A lysine on one of the target's strands stood out in this binding site, a positive charge among nonpolar strand residues, with helices and a short loop completing the surface. The target was a bacterial polymerase nucleotidyl transferase domain-containing protein, or possibly one domain of it, and the binder was a nanobody (VHH). All structures and changes in binding described here came from prediction, not measurement.

Target sequence: MSTTARLSDQSIAAAVQALAEGAHPQKIVLFGSYARGDATADSDLDLLVIADEVNDRASEMVRLRRLLRPLRVPADVLVYSADEVSRWGAQTGTALYWALREGKVVYG

Starting nanobody: QVQLQESGGGLVQPGGSLRLSCAASGFTFRIDTMGWVRQAPGEGREWVSAISGIFDDTYYADSVKGRFTIARDNVKNTLYLLMDSLKSDDTAVYYCARKKYFDFLTGRPYYYWGQGTQVTVSS

Backbone model:
Amino acid sequence: MSTTARLSDQSIAAAVQALAEGAHPQKIVLFGSYARGDATADSDLDLLVIADEVNDRASEMVRLRRLLRPLRVPADVLVYSADEVSRWGAQTGTALYWALREGKVVYG
Amino acid sequence: QVQLQESGGGLVQPGGSLRLSCAASGFTFRIDTMGWVRQAPGEGREWVSAISGIFDDTYYADSVKGRFTIARDNVKNTLYLLMDSLKSDDTAVYYCARKKYFDFLTGRPYYYWGQGTQVTVSS
Repeated sequence: MSTTARLSDQSIAAAVQALAEGAHPQKIVLFGSYARGDATADSDLDLLVIADEVNDRASEMVRLRRLLRPLRVPADVLVYSADEVSRWGAQTGTALYWALREGKVVYG
Repeated sequence: QVQLQESGGGLVQPGGSLRLSCAASGFTFRIDTMGWVRQAPGEGREWVSAISGIFDDTYYADSVKGRFTIARDNVKNTLYLLMDSLKSDDTAVYYCARKKYFDFLTGRPYYYWGQGTQVTVSS
């Protein structure tokens, strides 16, 4: 594994698969530099998981990031329910807004 | 499970109007990009119009701009295509489409499609 290379499409697909199996979400959205196409070796993978329900967001974010540790994929994972996305997704100036604005749905 | 059911097609004279409807179920309608695709005899499928989830940004093919209007009702989970000033070139099967996801390995988006509704514009 090159220390200067950005993540391959295969690594991204594996991360998405791991989150899909671990969370059974409605959708997963890729956002940030990997979605824009300007990622570098220093870029983290940015993923939004849209679930049916979210009871404890912080705990779920930690759990989902742990699913990615065996894959050695440095990633930030946001988690929201579909209802929260409907209510808050258009609020400018938030990470959720930008994830939806520039992101690509990669599962769901 | 995702279901898309189109209705509202039919036979109309040139210059006429139709409203297509697409009843959607099995997913959270508000957050998805939806659209209309048409296929004329012997042709490939062509995106006619789309409306984004959340933001309601709209797209129209150049051939239908100013004549067609896409709209959606998030209470009824229904997508509409209001077609005015219809021309013979608009004759096609019209499909309601839901953008599913982008497949990294193939580089291609995936879509769910309805069964389609026939629109025929003839004198």

Numbering runs sequentially along each chain and follows no antibody scheme. In the starting model, that lysine, target Lys27, formed a salt bridge with Asp32 in the binder's CDR1. CDR2 lay against target residues from Val85 to Arg101, while CDR3 followed the target's Val105 to Tyr107 strand and reached the helix carrying Ile12. Every mutation was in the binder, and each variant was built on and compared with the running best, initially this design.

I54Q+Y101V+L105N was predicted to weaken binding. Binder Ile54 had rested against target Val85, Gly89 and Ala90, Tyr101 against the strand, and Leu105 against target Gln10 and Ala13. The variant could not be placed reliably. Making these nonpolar contacts more polar or smaller may have been costly, though no single mutation could be blamed.

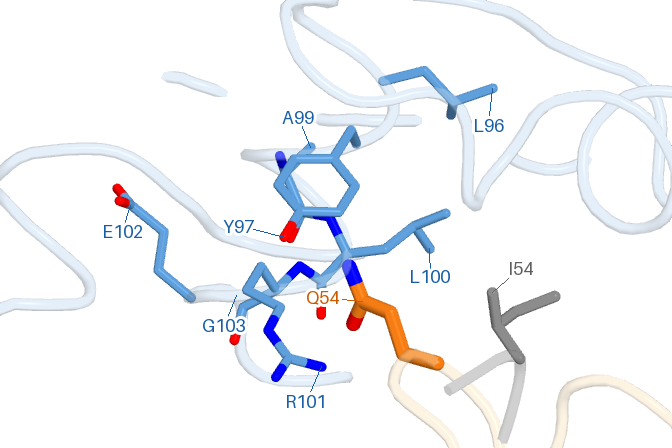
I54Q overlaid on the earlier pose, with target Tyr97, Leu100 and Arg101; the old side chain is gray, the new one orange and the target's residues blue. Throughout, dashed lines are the polar contacts of just the one model drawn; the discussion ignores those that don't recur across predictions.

K100R was predicted to boost binding greatly, and it became the running best. Both lysine and arginine lay against target Gly108, and elsewhere binder Leu105 gained contact with target Asp9. Arginine keeps the positive charge while offering a broader group with more hydrogen-bond donors, but the contacts did not explain so large a gain.

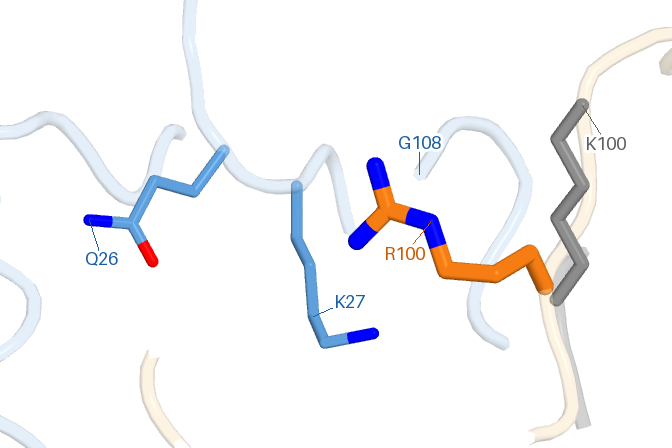
K100R with target Gln26, Lys27 and Gly108.

With R30H+I54A+F55L, the nanobody was far less likely to bind, by the model. Binder Arg30 had touched target Ser86, Ile54 had covered the short loop, and Phe55 had nestled against target Tyr97, Leu100 and Arg101. No dependable complex emerged. Shrinking neighboring CDR2 side chains together plausibly left this patch poorly covered.

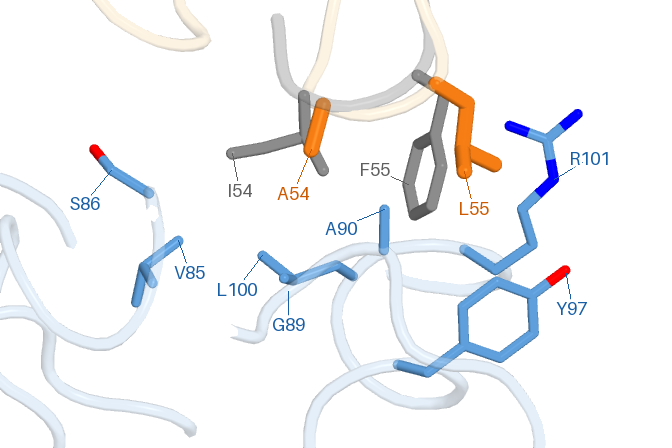
I54A and F55L overlaid on the earlier pose, with target Val85, Ala90, Tyr97, Leu100 and Arg101.

D32F+F102Y+F104L was expected to hurt badly. It removed the charge that paired binder Asp32 with target Lys27 and shrank Phe104, which had met target Asp9, Ile12, Ala13 and Val106. Binder Phe102 had only grazed target Tyr107 and Gly108. The lost salt bridge was one possible cause, but the new contacts were too uncertain to read.

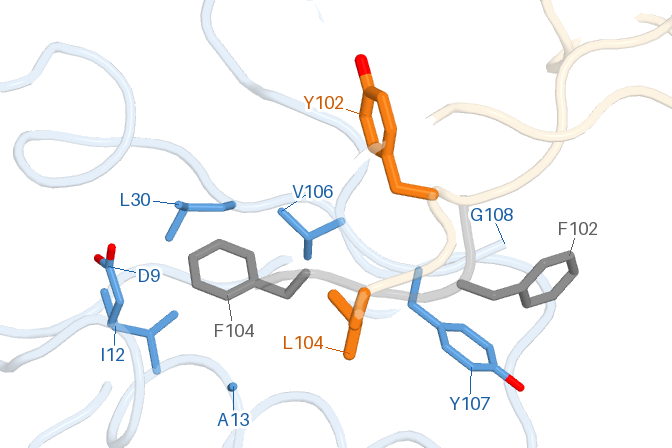
F102Y and F104L superimposed on the earlier pose, with target Asp9, Ile12, Val106 and Tyr107.

G53A+I54V+F102Y was predicted to strengthen binding, and all three mutations were carried forward. Binder Val54 kept the contacts with target Gly89 and Ala90 and exchanged Val85 for Leu100, while position 53 made no lasting contact before or after. Binder Tyr102 formed a backbone-to-backbone hydrogen bond with target Val105, and binder Ile31 gained target Ala82. That bond did not require tyrosine's hydroxyl, since Phe102 had made it in the starting design. The loops may have seated better, but the credit could not be divided.

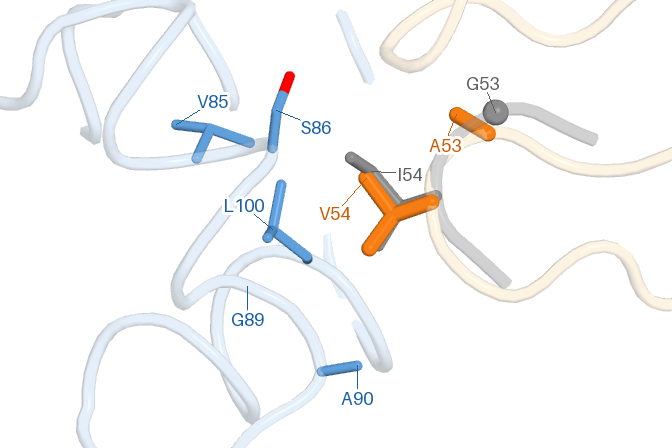
I54V and G53A with target Val85, Gly89, Ala90 and Leu100.

The prediction for F55D+R100L+F104L was strongly deleterious. In the running best, binder Phe55 lay among target Ala90, Tyr97, Leu100 and Arg101, binder Arg100 hydrogen-bonded to the backbone of target Gly108, and binder Phe104 met target Asp9, Ile12 and Leu30. The model found no convincing arrangement for the variant. Aspartate is costly to bury in place of a ring, and a leucine side chain cannot donate arginine's hydrogen bond, so either could have contributed.

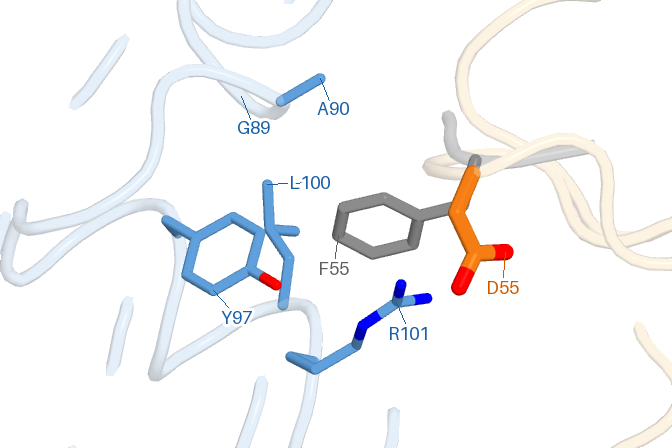
F55D overlaid on the earlier pose, with target Ala90, Tyr97, Leu100 and Arg101.

R30Q+Y101L+Y102M was predicted to diminish binding sharply. Binder Arg30 had contacted target Ser86, Tyr101 had stretched along target Val105 through Gly108, and Tyr102 had made the backbone bond to target Val105. The variant's position remained unresolved. Methionine has the same backbone groups as tyrosine, so any harm at that position more likely involved side-chain packing or the shape of CDR3.

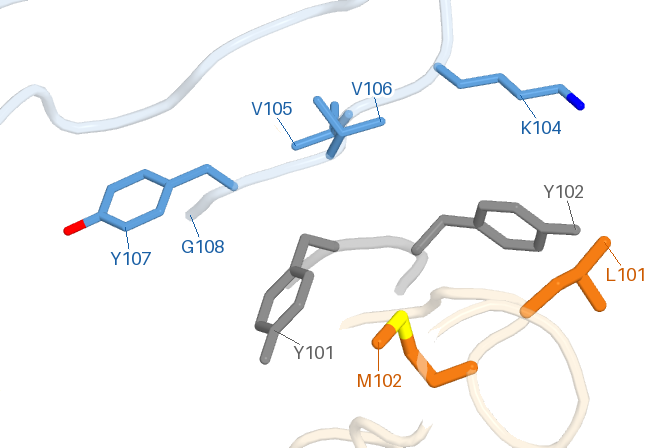
Y101L and Y102M set on the earlier pose, beside target Lys104 through Gly108.

D32F alone made the nanobody much less likely to bind, by the model, and left it without a trustworthy placement. Phenylalanine could not replace the salt bridge from binder Asp32 to target Lys27, which suggested that the charge pair mattered in this version of the nanobody.

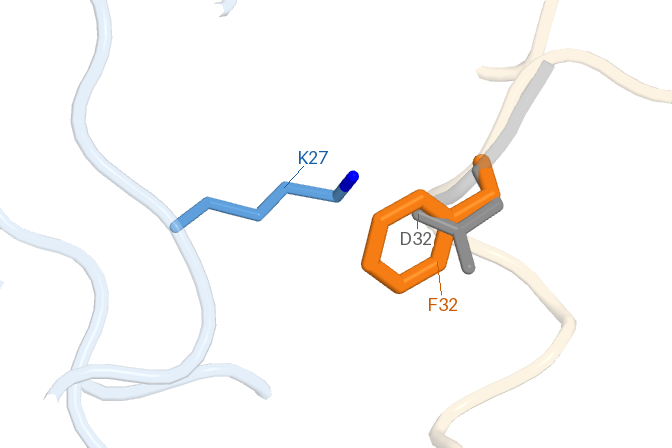
D32F overlaid on the earlier pose, with target Lys27.

T28M was expected to hurt. Binder Thr28 had hydrogen-bonded to target Gln26 and touched Ala82. Methionine kept the contact with target Ala82 and reached Asp83, but the hydrogen bond disappeared. The longer, nonpolar side chain apparently did not make up for a small, well-placed hydroxyl.

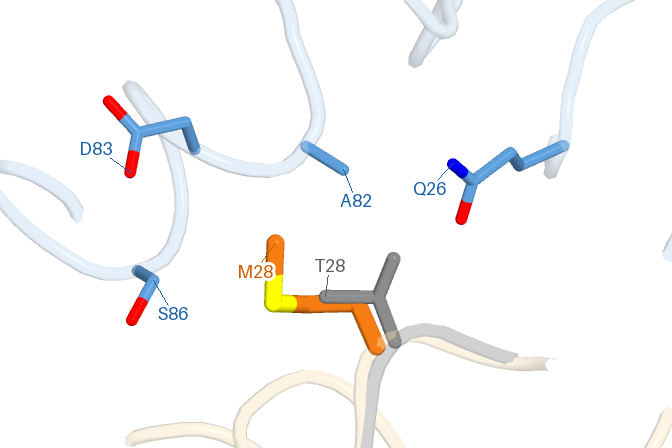
T28M with target Gln26, Ala82, Asp83 and Ser86.

The reversion R100K was predicted to weaken binding. Lysine still touched target Gly108, but it lost arginine's hydrogen bond to that backbone and brought its charge close to target Lys27. The surroundings shifted too: binder Tyr101 traded packing against target Val106 and Gly108 for a backbone bond to Gly108, binder Phe104 gained target Ala13 and Val106, and binder Arg98 no longer sat near target Lys27. The exchange thus favored arginine in both directions, perhaps because of its reach and hydrogen bonding.

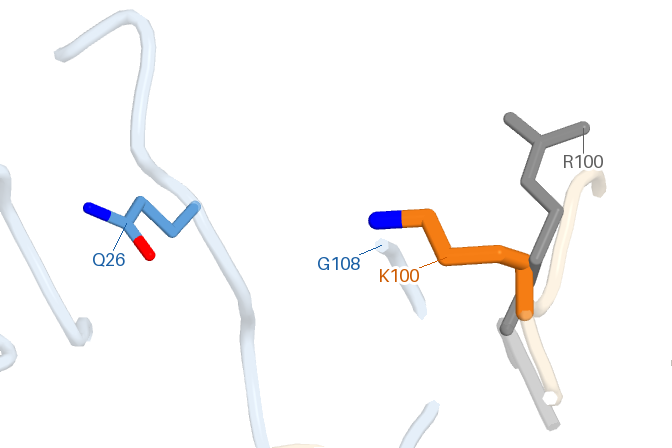
R100K with target Gln26 and Gly108.

For L105H, the model predicted greatly diminished binding. Binder Leu105 had lain across target Asp9, Gln10 and Ala13, whereas histidine held no stable contact, although binder Phe104 picked up target Val106. Even polar helix residues expose carbon atoms, and leucine probably fitted that surface better than a flat, more polar ring.

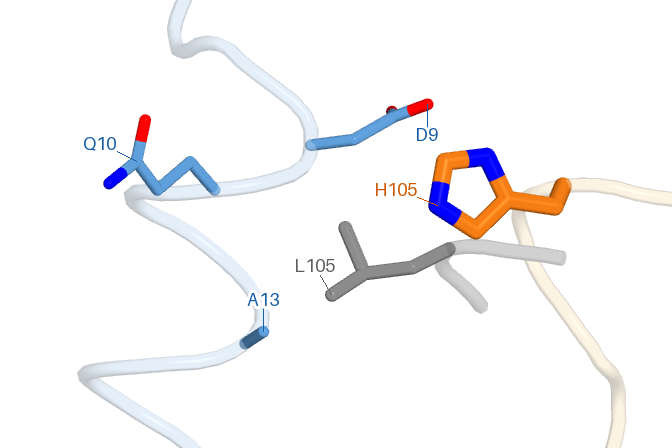
L105H with target Asp9, Gln10 and Ala13.

I31A+F55R+L105D was predicted to be highly deleterious. It changed a nonpolar contact in each CDR: binder Ile31 against target Lys27, Ala82 and Val85, Phe55 in its patch, and Leu105 on the helix. No reliable complex was obtained. In the old arrangement, binder Arg55 would have faced target Arg101 and binder Asp105 would have faced target Asp9, so charge repulsion may have compounded the lost packing.

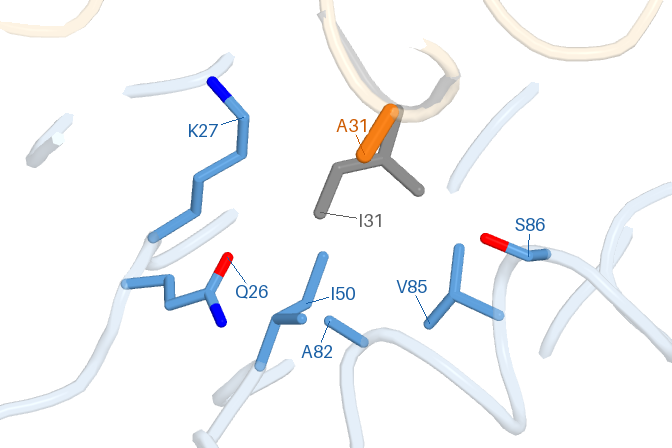
I31A superimposed on the earlier pose, with target Lys27, Ile50, Ala82 and Val85.

I31W+V54I+Y101F was expected to hurt severely, and the model could not settle on a binding geometry. Isoleucine at binder position 54 had fitted against the target loop in earlier designs, and Phe101 kept a ring for the target strand. Crowding by tryptophan where Ile31 had met target Lys27, Ala82 and Val85 was therefore a reasonable suspicion, though it was not tested alone.

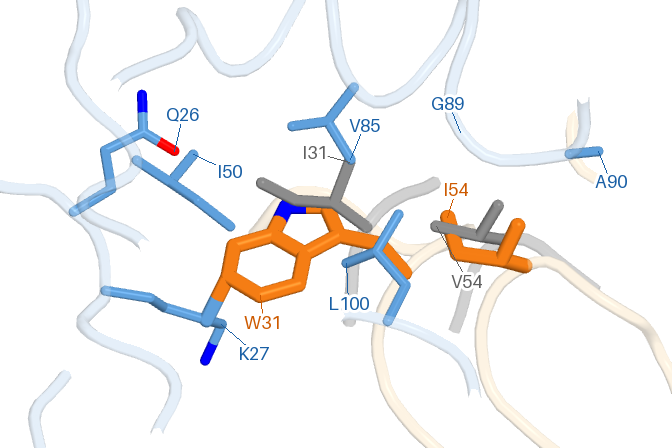
I31W and V54I with target Lys27, Ile50, Val85, Ala90 and Leu100.

A53G+R100K+F104I left the nanobody less likely to bind, by the model. Binder Lys100 lost the hydrogen bond to target Gly108 and only brushed that residue, Lys27 and Val105. Binder Ile104 kept target Asp9 and Ile12 while exchanging Leu30 for Val106, and position 53 still made no lasting contact. Since R100K had been unfavorable alone, it may have accounted for the loss.

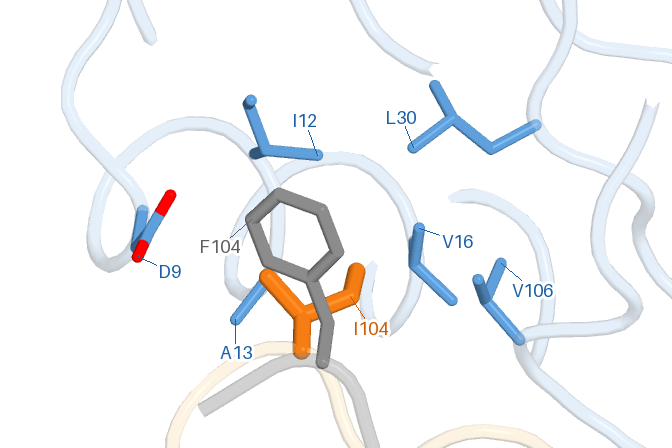
F104I with target Asp9, Ile12, Leu30 and Val106.

D32F+F104L+P109Y was predicted to be beneficial and became the running best. In place of the salt bridge, binder Phe32 lay against target Gln26, Lys27 and Gly108. Binder Thr28 and Ile31 gained backbone hydrogen bonds to target Gln26 and Lys27, respectively, although Ile31 stopped packing against that lysine. Binder Arg98 was no longer near the lysine's like charge, and Arg100 replaced Tyr101 in packing against target Gly108. Binder Leu104 met target Ile12 and Val106, while position 109 had no steady contact as either residue.

D32F had been strongly unfavorable alone and in D32F+F102Y+F104L. The present design differed from that triple variant only by Ala53, Val54 and Tyr109, so context evidently mattered. Removing the proline may have let CDR3 settle differently, but no variant isolated that effect.

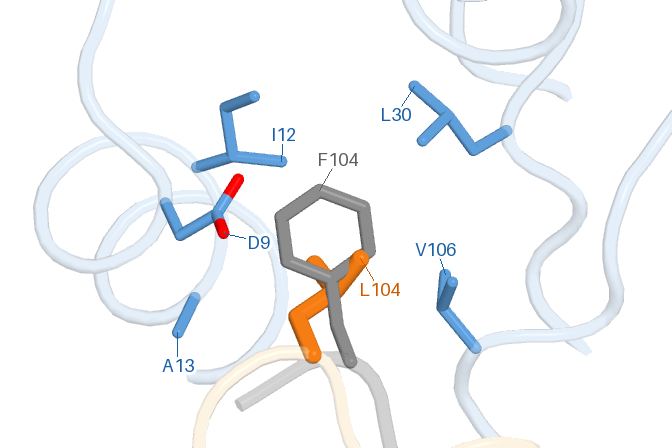
F104L with target Asp9, Ile12, Ala13, Leu30 and Val106.

Y101H was predicted to diminish binding. Histidine touched the same target residues as tyrosine, Val105, Val106 and Tyr107. However, binder Arg100 lost both its hydrogen bond and its packing at target Gly108, and binder Arg98 bonded to that backbone instead. The smaller, more polar ring may have covered the strand less well and unsettled its neighbor.

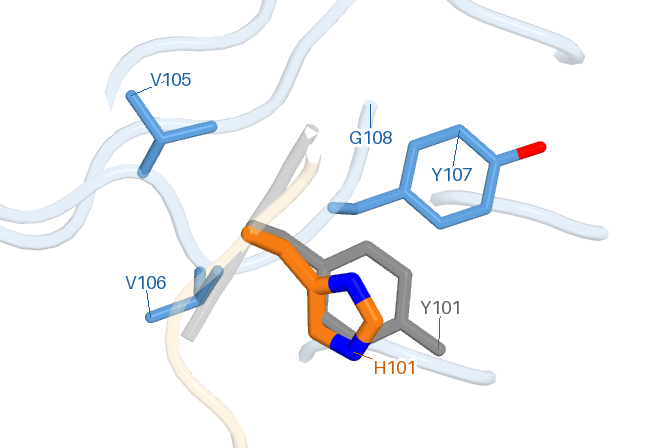
Y101H with target Val105, Val106, Tyr107 and Gly108.

F27Y+T28L+F55A was expected to weaken binding greatly. Binder Ala55 only skimmed target Ala90, leaving Tyr97, Leu100 and Arg101 without the ring. Binder Leu28 touched target Gln26 but lost threonine's hydrogen bonds, and Tyr27 lost a faint contact with the same residue. CDR1 contacts shifted, including a new salt bridge from binder Arg30 to target Asp83, which apparently could not offset these losses.

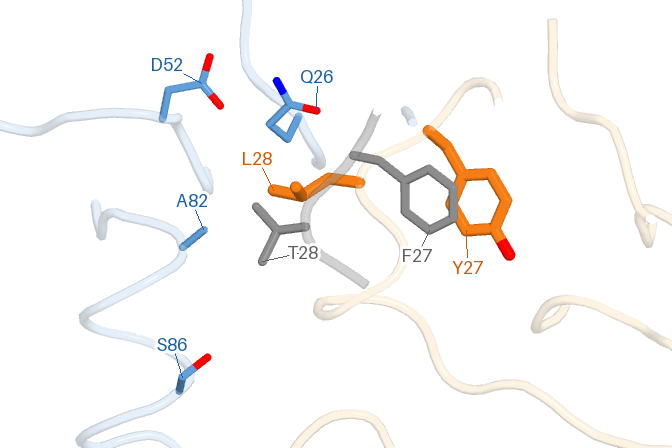
T28L and F27Y with target Gln26, Asp52, Ala82 and Ser86.

The best design overall carried D32F+G53A+I54V+K100R+F102Y+F104L+P109Y. By the model, it was far more likely to bind than the starting nanobody, and its interface was predicted with confidence.

Final nanobody: QVQLQESGGGLVQPGGSLRLSCAASGFTFRIFTMGWVRQAPGEGREWVSAISAVFDDTYYADSVKGRFTIARDNVKNTLYLLMDSLKSDDTAVYYCARKRYYDLLTGRYYYYWGQGTQVTVSS

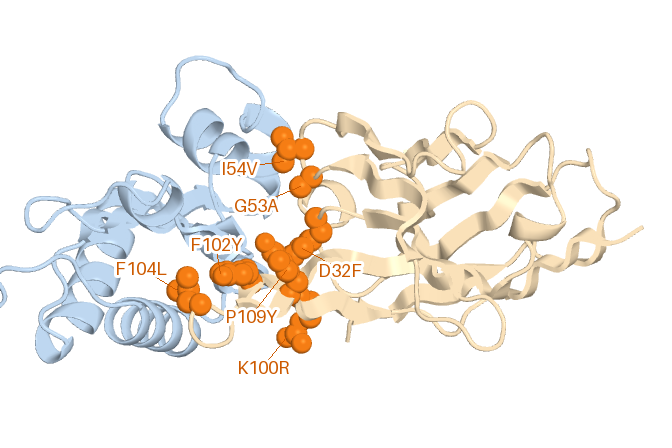
The final complex, with the target in pale blue, the binder in pale orange and the side chains that differ from the start as orange spheres.

Along the target's Val105 to Gly108 stretch, the predictions favored arginine over lysine at binder position 100 and tyrosine over histidine at 101, with the backbone of Tyr102 bonded to target Val105. On the helix from target Asp9 to Ala13, they favored leucine at binder position 105 beside a nonpolar residue at 104, either phenylalanine or leucine depending on context. In CDR2, the preferred designs kept Phe55 against target Tyr97, Leu100 and Arg101, a branched nonpolar residue at 54 over the short loop, and Asp57 paired with target Arg101.

In CDR1, the predictions favored a small hydrogen-bonding threonine at 28 for target Gln26 and retained isoleucine at 31. Target Lys27 accepted either a salt bridge from binder Asp32 or the ring of Phe32, but the ring was favored only alongside other mutations. The changes to avoid, by the model, were histidine at binder position 101 or 105, loss of the Thr28 or Arg100 hydrogen bonds and, on the weaker evidence of combined mutations, shrinking or adding charge to the nonpolar side chains at 31, 55 and 105.